The target is a DUF600 family protein from Myxococcota. Its binding site spans an open stretch of β-strands and the neighboring loops and helix, mixing hydrophobic side chains with charged ones.

Target sequence: MADTNELIHKIGGILLRNAEAEPQPWDYVGWVFALEDGVNYADLRYKFLGKLQKGFEFAIDKDEAVAAMMELRDLSKGDDGVPWLEAMIAIRNSDNALRILFEFEDPERWSIGPGMLSRRFEILVGEAFPEALDESGAQAATRTRAK

Starting minibinder, 76 residues: MSIPEKARDLLDSELREWARGIREDPDPEFVLFLLYNRMRRLGLDPDDVAEVLERYDDIDDEVKDAIRDYVRRRSR

Modelled complex:
Amino acid sequence: MADTNELIHKIGGILLRNAEAEPQPWDYVGWVFALEDGVNYADLRYKFLGKLQKGFEFAIDKDEAVAAMMELRDLSKGDDGVPWLEAMIAIRNSDNALRILFEFEDPERWSIGPGMLSRRFEILVGEAFPEALDESGAQAATRTRAK
Amino acid sequence: MSIPEKARDLLDSELREWARGIREDPDPEFVLFLLYNRMRRLGLDPDDVAEVLERYDDIDDEVKDAIRDYVRRRSR
Repeated sequence: MADTNELIHKIGGILLRNAEAEPQPWDYVGWVFALEDGVNYADLRYKFLGKLQKGFEFAIDKDEAVAAMMELRDLSKGDDGVPWLEAMIAIRNSDNALRILFEFEDPERWSIGPGMLSRRFEILVGEAFPEALDESGAQAATRTRAK
Repeated sequence: MSIPEKARDLLDSELREWARGIREDPDPEFVLFLLYNRMRRLGLDPDDVAEVLERYDDIDDEVKDAIRDYVRRRSR
């Protein structure tokens, strides 16, 4: 059985390979995963490059990524034994920094409704990488990594 | 009723705001992607979305077409 760190690395590796398989350059890639009941889940996969934003599907190892996320959930319970509702994993292209966040209480934390469109970068990138909110990091990271 | 009917009612309550976002946002393709993911989280299929869209004659036909075409493409 893999430990938490091994699972996060596995998931991050699959996410990174899928981000690199897409031809569009990116500064940040992310995956929000929400388990609704025992077998059903919802998710959001996205890339950001300044004004260029794109969703994508996993082309590589989708079932393995989902299985690893489910196993991670089993191992990431809070002190009360209750597992998280949603997880966000994100990678910064410039240095391959990987961040993961767990949400235990608010099933809408990373749900982008129409009233939240102007805040999509803040929510989908800035919560994992707060420093991105202080600058035009997307442009700088693009020059450093995407080429 | 089932989860899909409640989900349909929620999308209905948001639909004009989604349409405004698609019309006004500088990146309407990403707004469509977010709507598609909202549809998926709500357990709705493209026919459900098309049915809800038909209730509104004040949403531009171009926007309705964009939504219907996008969700059908992504659901393939």

The binder lays its second helix across the site, with F30, F33 and L34 against a surface that includes target L44, Y46 and I112. Binder R38 and R41 pair with target E108 and E86, while the first helix rests on the target loop around P114. The structures are computed, and every effect on binding is a model's assessment of the predicted interface, not a measurement. Changes are numbered on the binder, and each variant is compared with the parent sequence, the best design up to that point.

E17K/R74Y ranks level with the parent sequence. Lysine rests on target P114 as glutamate did, while tyrosine gives up the salt bridge to target E57 and only grazes that residue. It also removes a positive charge near target R45, so loss and relief may offset each other. Neither change is kept.

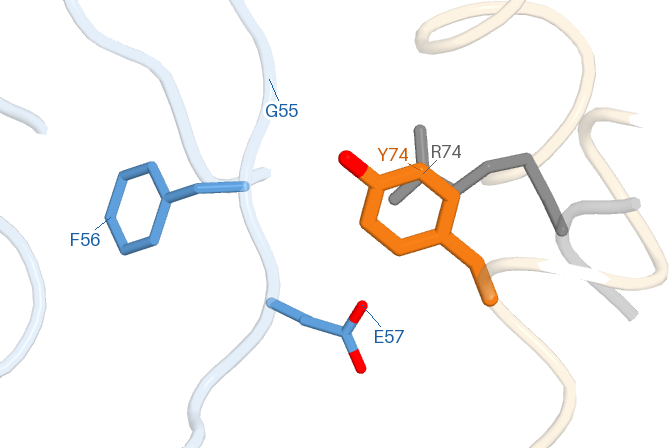
R74Y near target G55, F56 and E57, with the old side chain gray, the new one orange and target residues blue. In every panel, a dashed line is a polar contact in that particular model; the text goes by what most predictions agree on, which may be fewer bonds.

D27N ranks far higher. The aspartate, in a binder loop, hardly reached target Q53 and R120, whereas asparagine hydrogen-bonds to the backbone of target K51 and Q53. An amide can donate hydrogen bonds to backbone carbonyls and a carboxylate cannot, which probably explains the gain. Binder R41 also settles against target S111. This variant becomes the parent sequence.

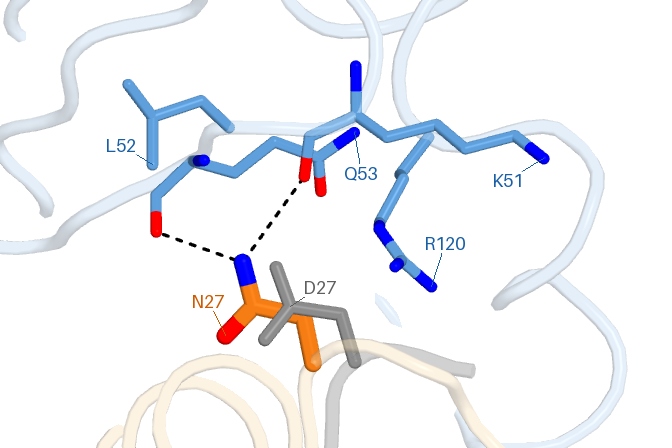
D27N beside target K51, L52, Q53 and R120.

E17L leaves predicted affinity essentially unchanged and is not retained. Leucine takes over the contact with target P114 in the binder's first helix, and binder R41 loses its contact with target S111.

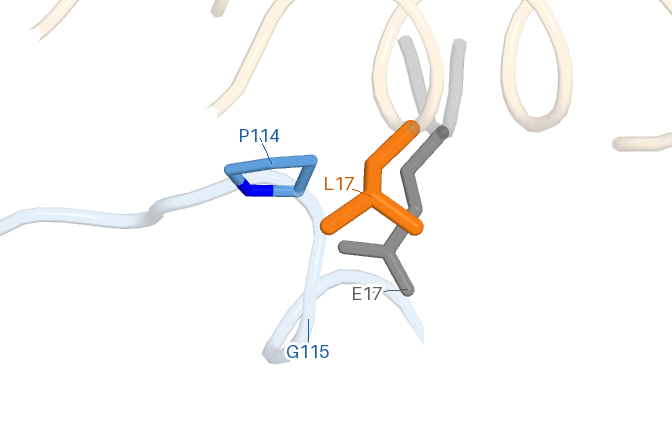
E17L beside target P114 and G115.

E17K alone is predicted to be tolerated, without improving on the parent sequence. Lysine again lies against target P114, and new contacts elsewhere, including a salt bridge from binder R41 to target E36, bring no net benefit. Acidic, basic and aliphatic residues all serve at position 17, suggesting that the proline needs only some hydrocarbon to lean on.

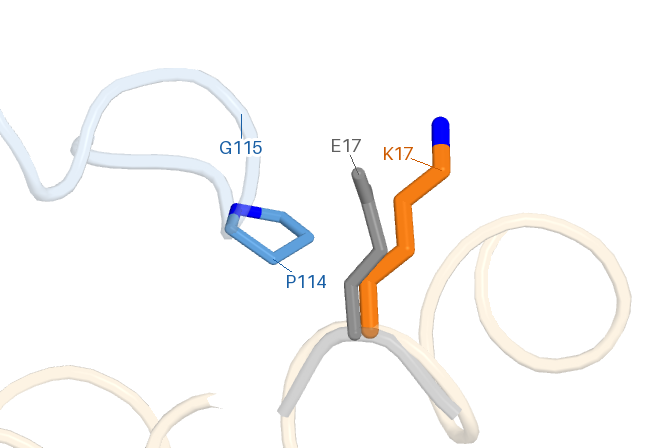
E17K next to target P114 and G115.

With W18M, predicted affinity decreases sharply. The tryptophan covered target G113 and P114; methionine leaves both for target L117, and binder E17 also slips off the proline. A broad, rigid ring suits the exposed face of a glycine-proline loop, and a flexible chain is apparently a poor substitute.

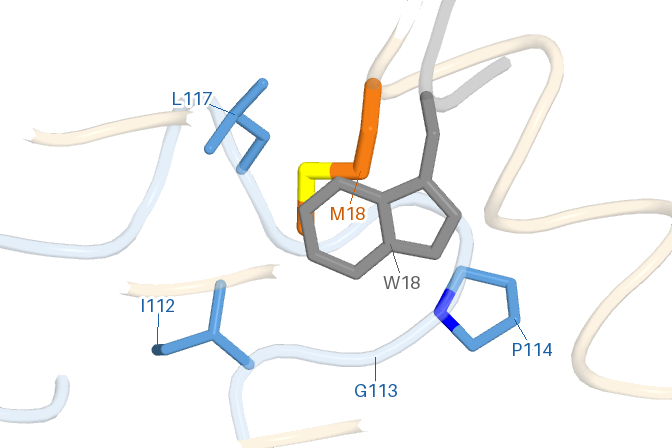
W18M among target I112, G113, P114 and L117.

F30Y is predicted to be severely damaging. In the second helix, phenylalanine nestles among target Y46, F48, Q53, K54, G55 and R120. Tyrosine forms hydrogen bonds to target Q53 and the R45 backbone, but of the original packing keeps only Q53 and R120. Binder N27 and R38 also lose hydrogen bonds. The pocket seems unable to take a hydroxyl without unseating the ring.

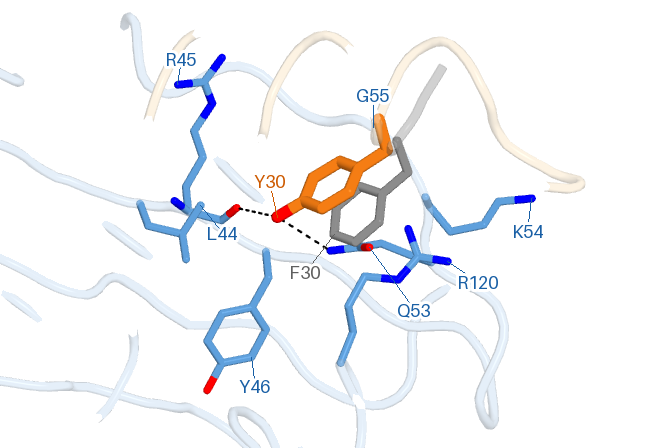
F30Y amid target L44, R45, Y46, Q53, K54, G55 and R120.

K6R/Y56F/D61E/Y70F outperforms the parent sequence in silico and replaces it. None of these positions touches the target consistently, before or after, although binder F33 gains contact with target F56. An indirect effect on the binder's helical packing is possible, but no single change can be credited.

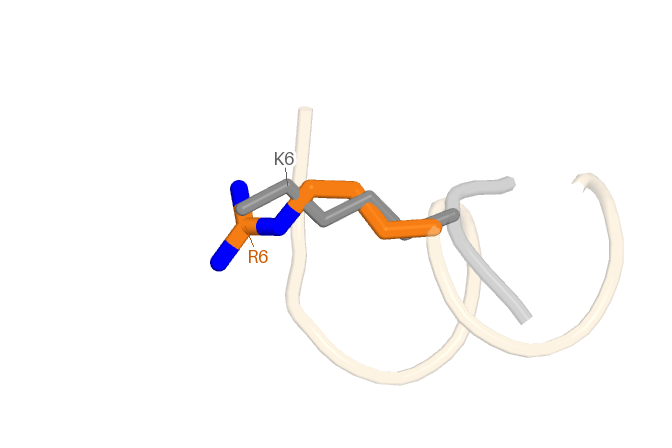
K6R, with no target residue close enough to be drawn.

I3P/E17L ranks higher, and both changes are carried forward. Position 3, at the start of the first helix, stays clear of the target, and leucine replaces glutamate against target P114. E17L was neutral in an earlier background, which points tentatively to the proline or to the combination. The contacts do not explain the gain.

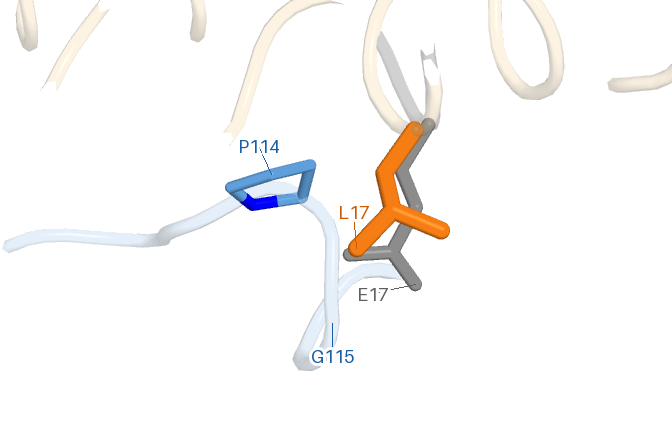
E17L with target P114 and G115.

L34S underperforms by a wide margin in silico. Leucine packs between target L44 and I112, which the short, polar serine scarcely reaches. Binder F30 shifts toward those residues and away from target Y46 and F48, while binder N27 loses its bond to target K51. Vacating this hydrophobic patch appears to disturb the neighboring contacts too.

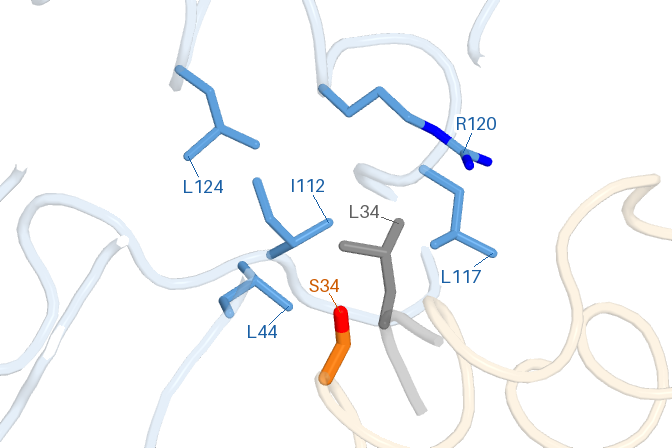
L34S facing target L44, I112, L117, R120 and L124.

R8L/R40Q has no clear effect on the ranking and is set aside. Position 8 makes no lasting target contact. At position 40, glutamine keeps the packing on target A42 and exchanges a hydrogen bond to the target's Y41 backbone for one to its D43 backbone, seemingly an even trade.

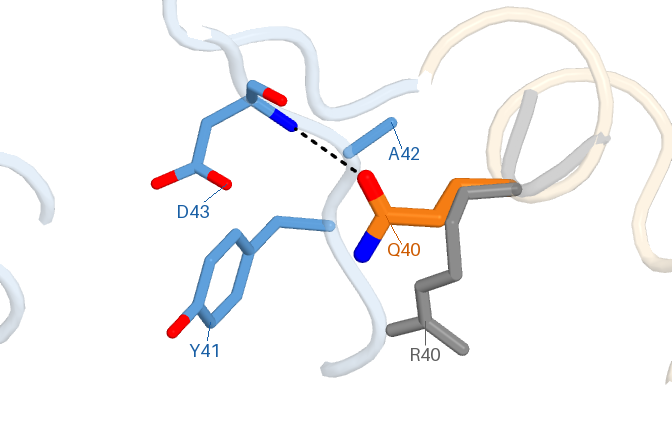
R40Q along target Y41, A42 and D43.

For V31F/L42H, predicted affinity falls steeply. Phenylalanine extends valine's contact with target L117 to R120, and histidine adds a hydrogen bond to target E108 where leucine had no stable partner. Yet binder N27 loses its bond to target K51 and its packing on Q53. Extra bulk may displace the second helix, though either change could be responsible.

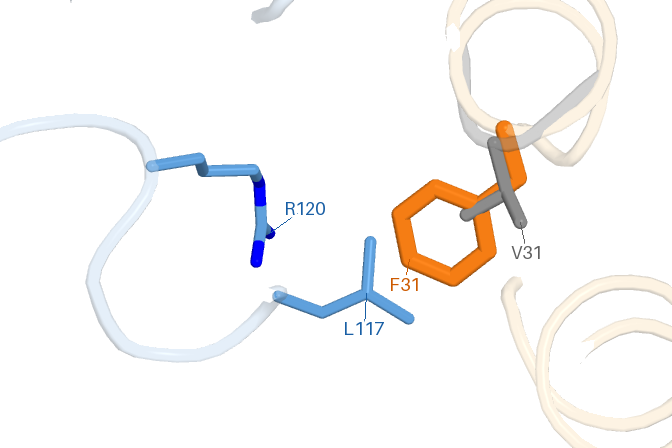
V31F against target L117 and R120.

R74H is predicted to be neutral, so the parent sequence stands. Histidine, in the fourth helix, still touches target E57 but lacks arginine's salt bridge. As with the earlier tyrosine, losing this ion pair carries little net cost, perhaps because it is exposed to solvent.

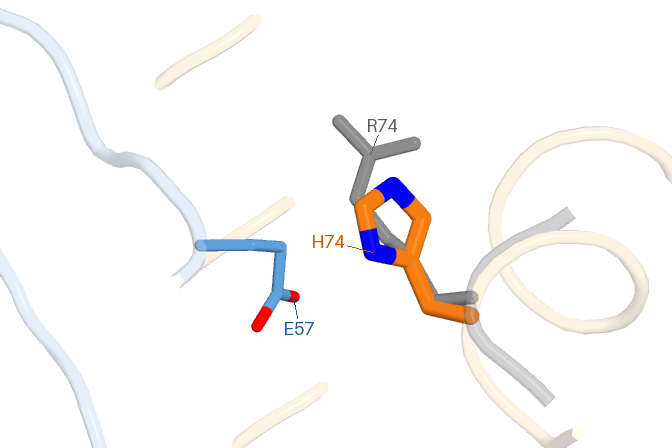
R74H beside target E57.

L10I/N27D ranks lower. Position 10 is out of regular contact with the target. The restored aspartate still lies against target Q53 but forfeits both backbone hydrogen bonds. Given the earlier result for D27N alone, this is the likely cause, although L10I may contribute.

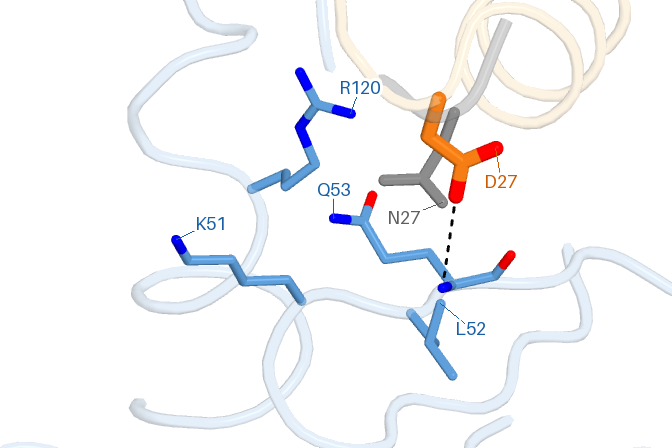
N27D near target K51, L52, Q53 and R120.

R40Q by itself ranks alongside the parent sequence and is not adopted. Glutamine again packs on target A42 and moves the backbone hydrogen bond from target Y41 to D43. A positive charge thus seems unnecessary at this position.

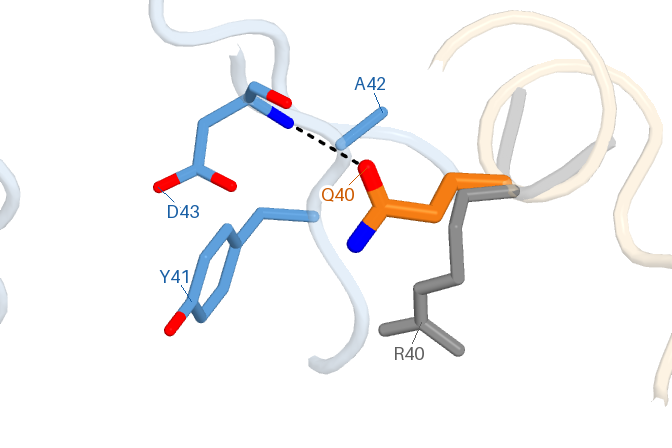
R40Q beside target Y41, A42 and D43.

N27D/F56Y ranks far lower. Aspartate forms a hydrogen bond to target Q53, but asparagine's two backbone bonds are gone. Binder position 56, in a loop, has no persistent target contact with either ring. The drop exceeds that of L10I/N27D, hinting that phenylalanine there helps indirectly, though F56Y is not tested alone.

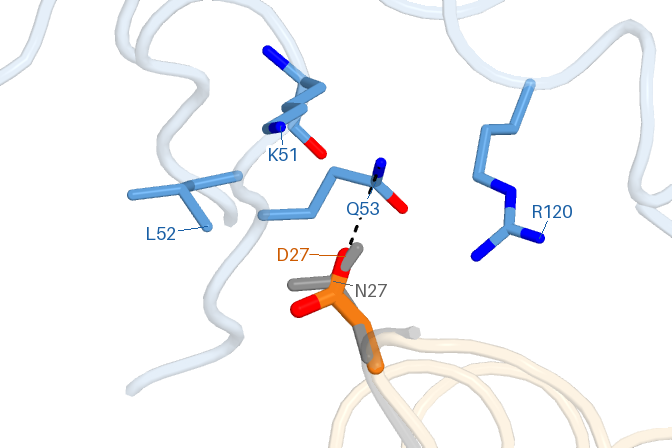
N27D with target K51, L52, Q53 and R120.

F30H/F33L/R41S/R74T is predicted to be strongly damaging. Histidine, like tyrosine at position 30, hydrogen-bonds to the target's R45 backbone and loses the packing on its Y46 and F48. Leucine moves from target G55 and F56 to L44 and R45. Serine cannot maintain the salt bridge to target E86 or the bond to the P107 backbone, and threonine loses target E57. Binder N27 also gives up both backbone bonds. With so much altered at once, the loss cannot be apportioned.

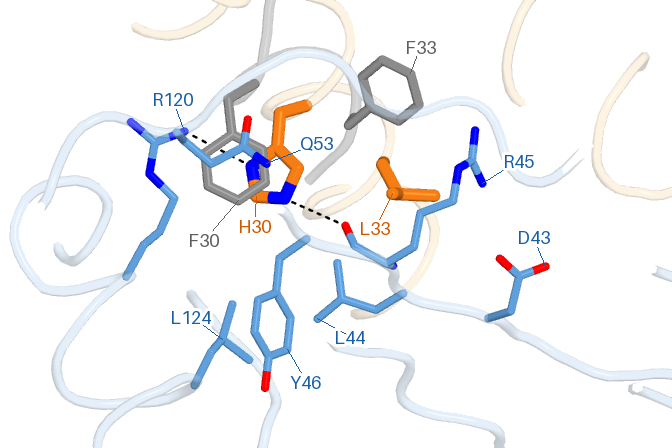
F30H and F33L among target D43, L44, R45, Y46, Q53, R120 and L124.

With E14Q/L34F, predicted affinity decreases greatly. In the parent sequence, E14 rests on target P114 and L34 on target L44 and I112. The variant cannot be placed reliably on the target, so its contacts offer no explanation. Phenylalanine may be too large for the leucine's space, but the two changes are not separated.

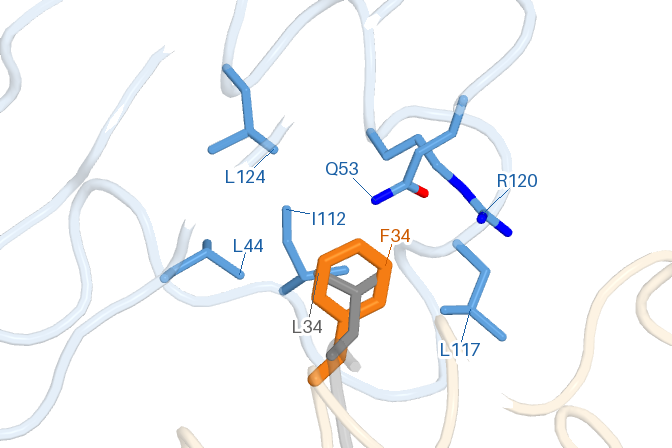
L34F near target L44, Q53, I112, L117, R120 and L124.

The best design overall carries I3P/K6R/E17L/D27N/Y56F/D61E/Y70F. It ranks far above the starting design, and its interface is predicted with confidence.

Final sequence: MSPPERARDLLDSELRLWARGIREDPNPEFVLFLLYNRMRRLGLDPDDVAEVLERFDDIDEEVKDAIRDFVRRRSR

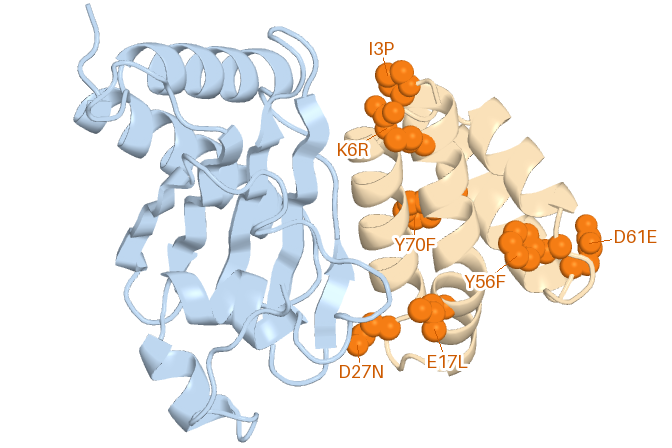
The whole final complex, with the target pale blue, the binder pale orange and side chains that differ from the start as orange spheres.

For this target, the predictions favor a closely fitted hydrophobic core with a hydrogen-bond donor beside it. The core needs phenylalanine at binder position 30 against target Y46 and F48, leucine at 34 against target L44 and I112, and tryptophan at 18 over target G113 and P114. The donor is asparagine at 27, reaching the backbone of target K51 and Q53. The best design also retains V31, F33 and the salt-bridging R38 and R41, though their individual contributions are not isolated. Binder positions 17, 40 and 74 accept varied side chains, and changes away from the interface can help.

The predictions disfavor aspartate at 27, polar rings at 30, methionine at 18 and a small polar residue at 34. Added bulk at 31 or 34 is suspect, on the evidence of paired changes only. New hydrogen bonds are not expected to compensate when they come at the expense of the core's packing.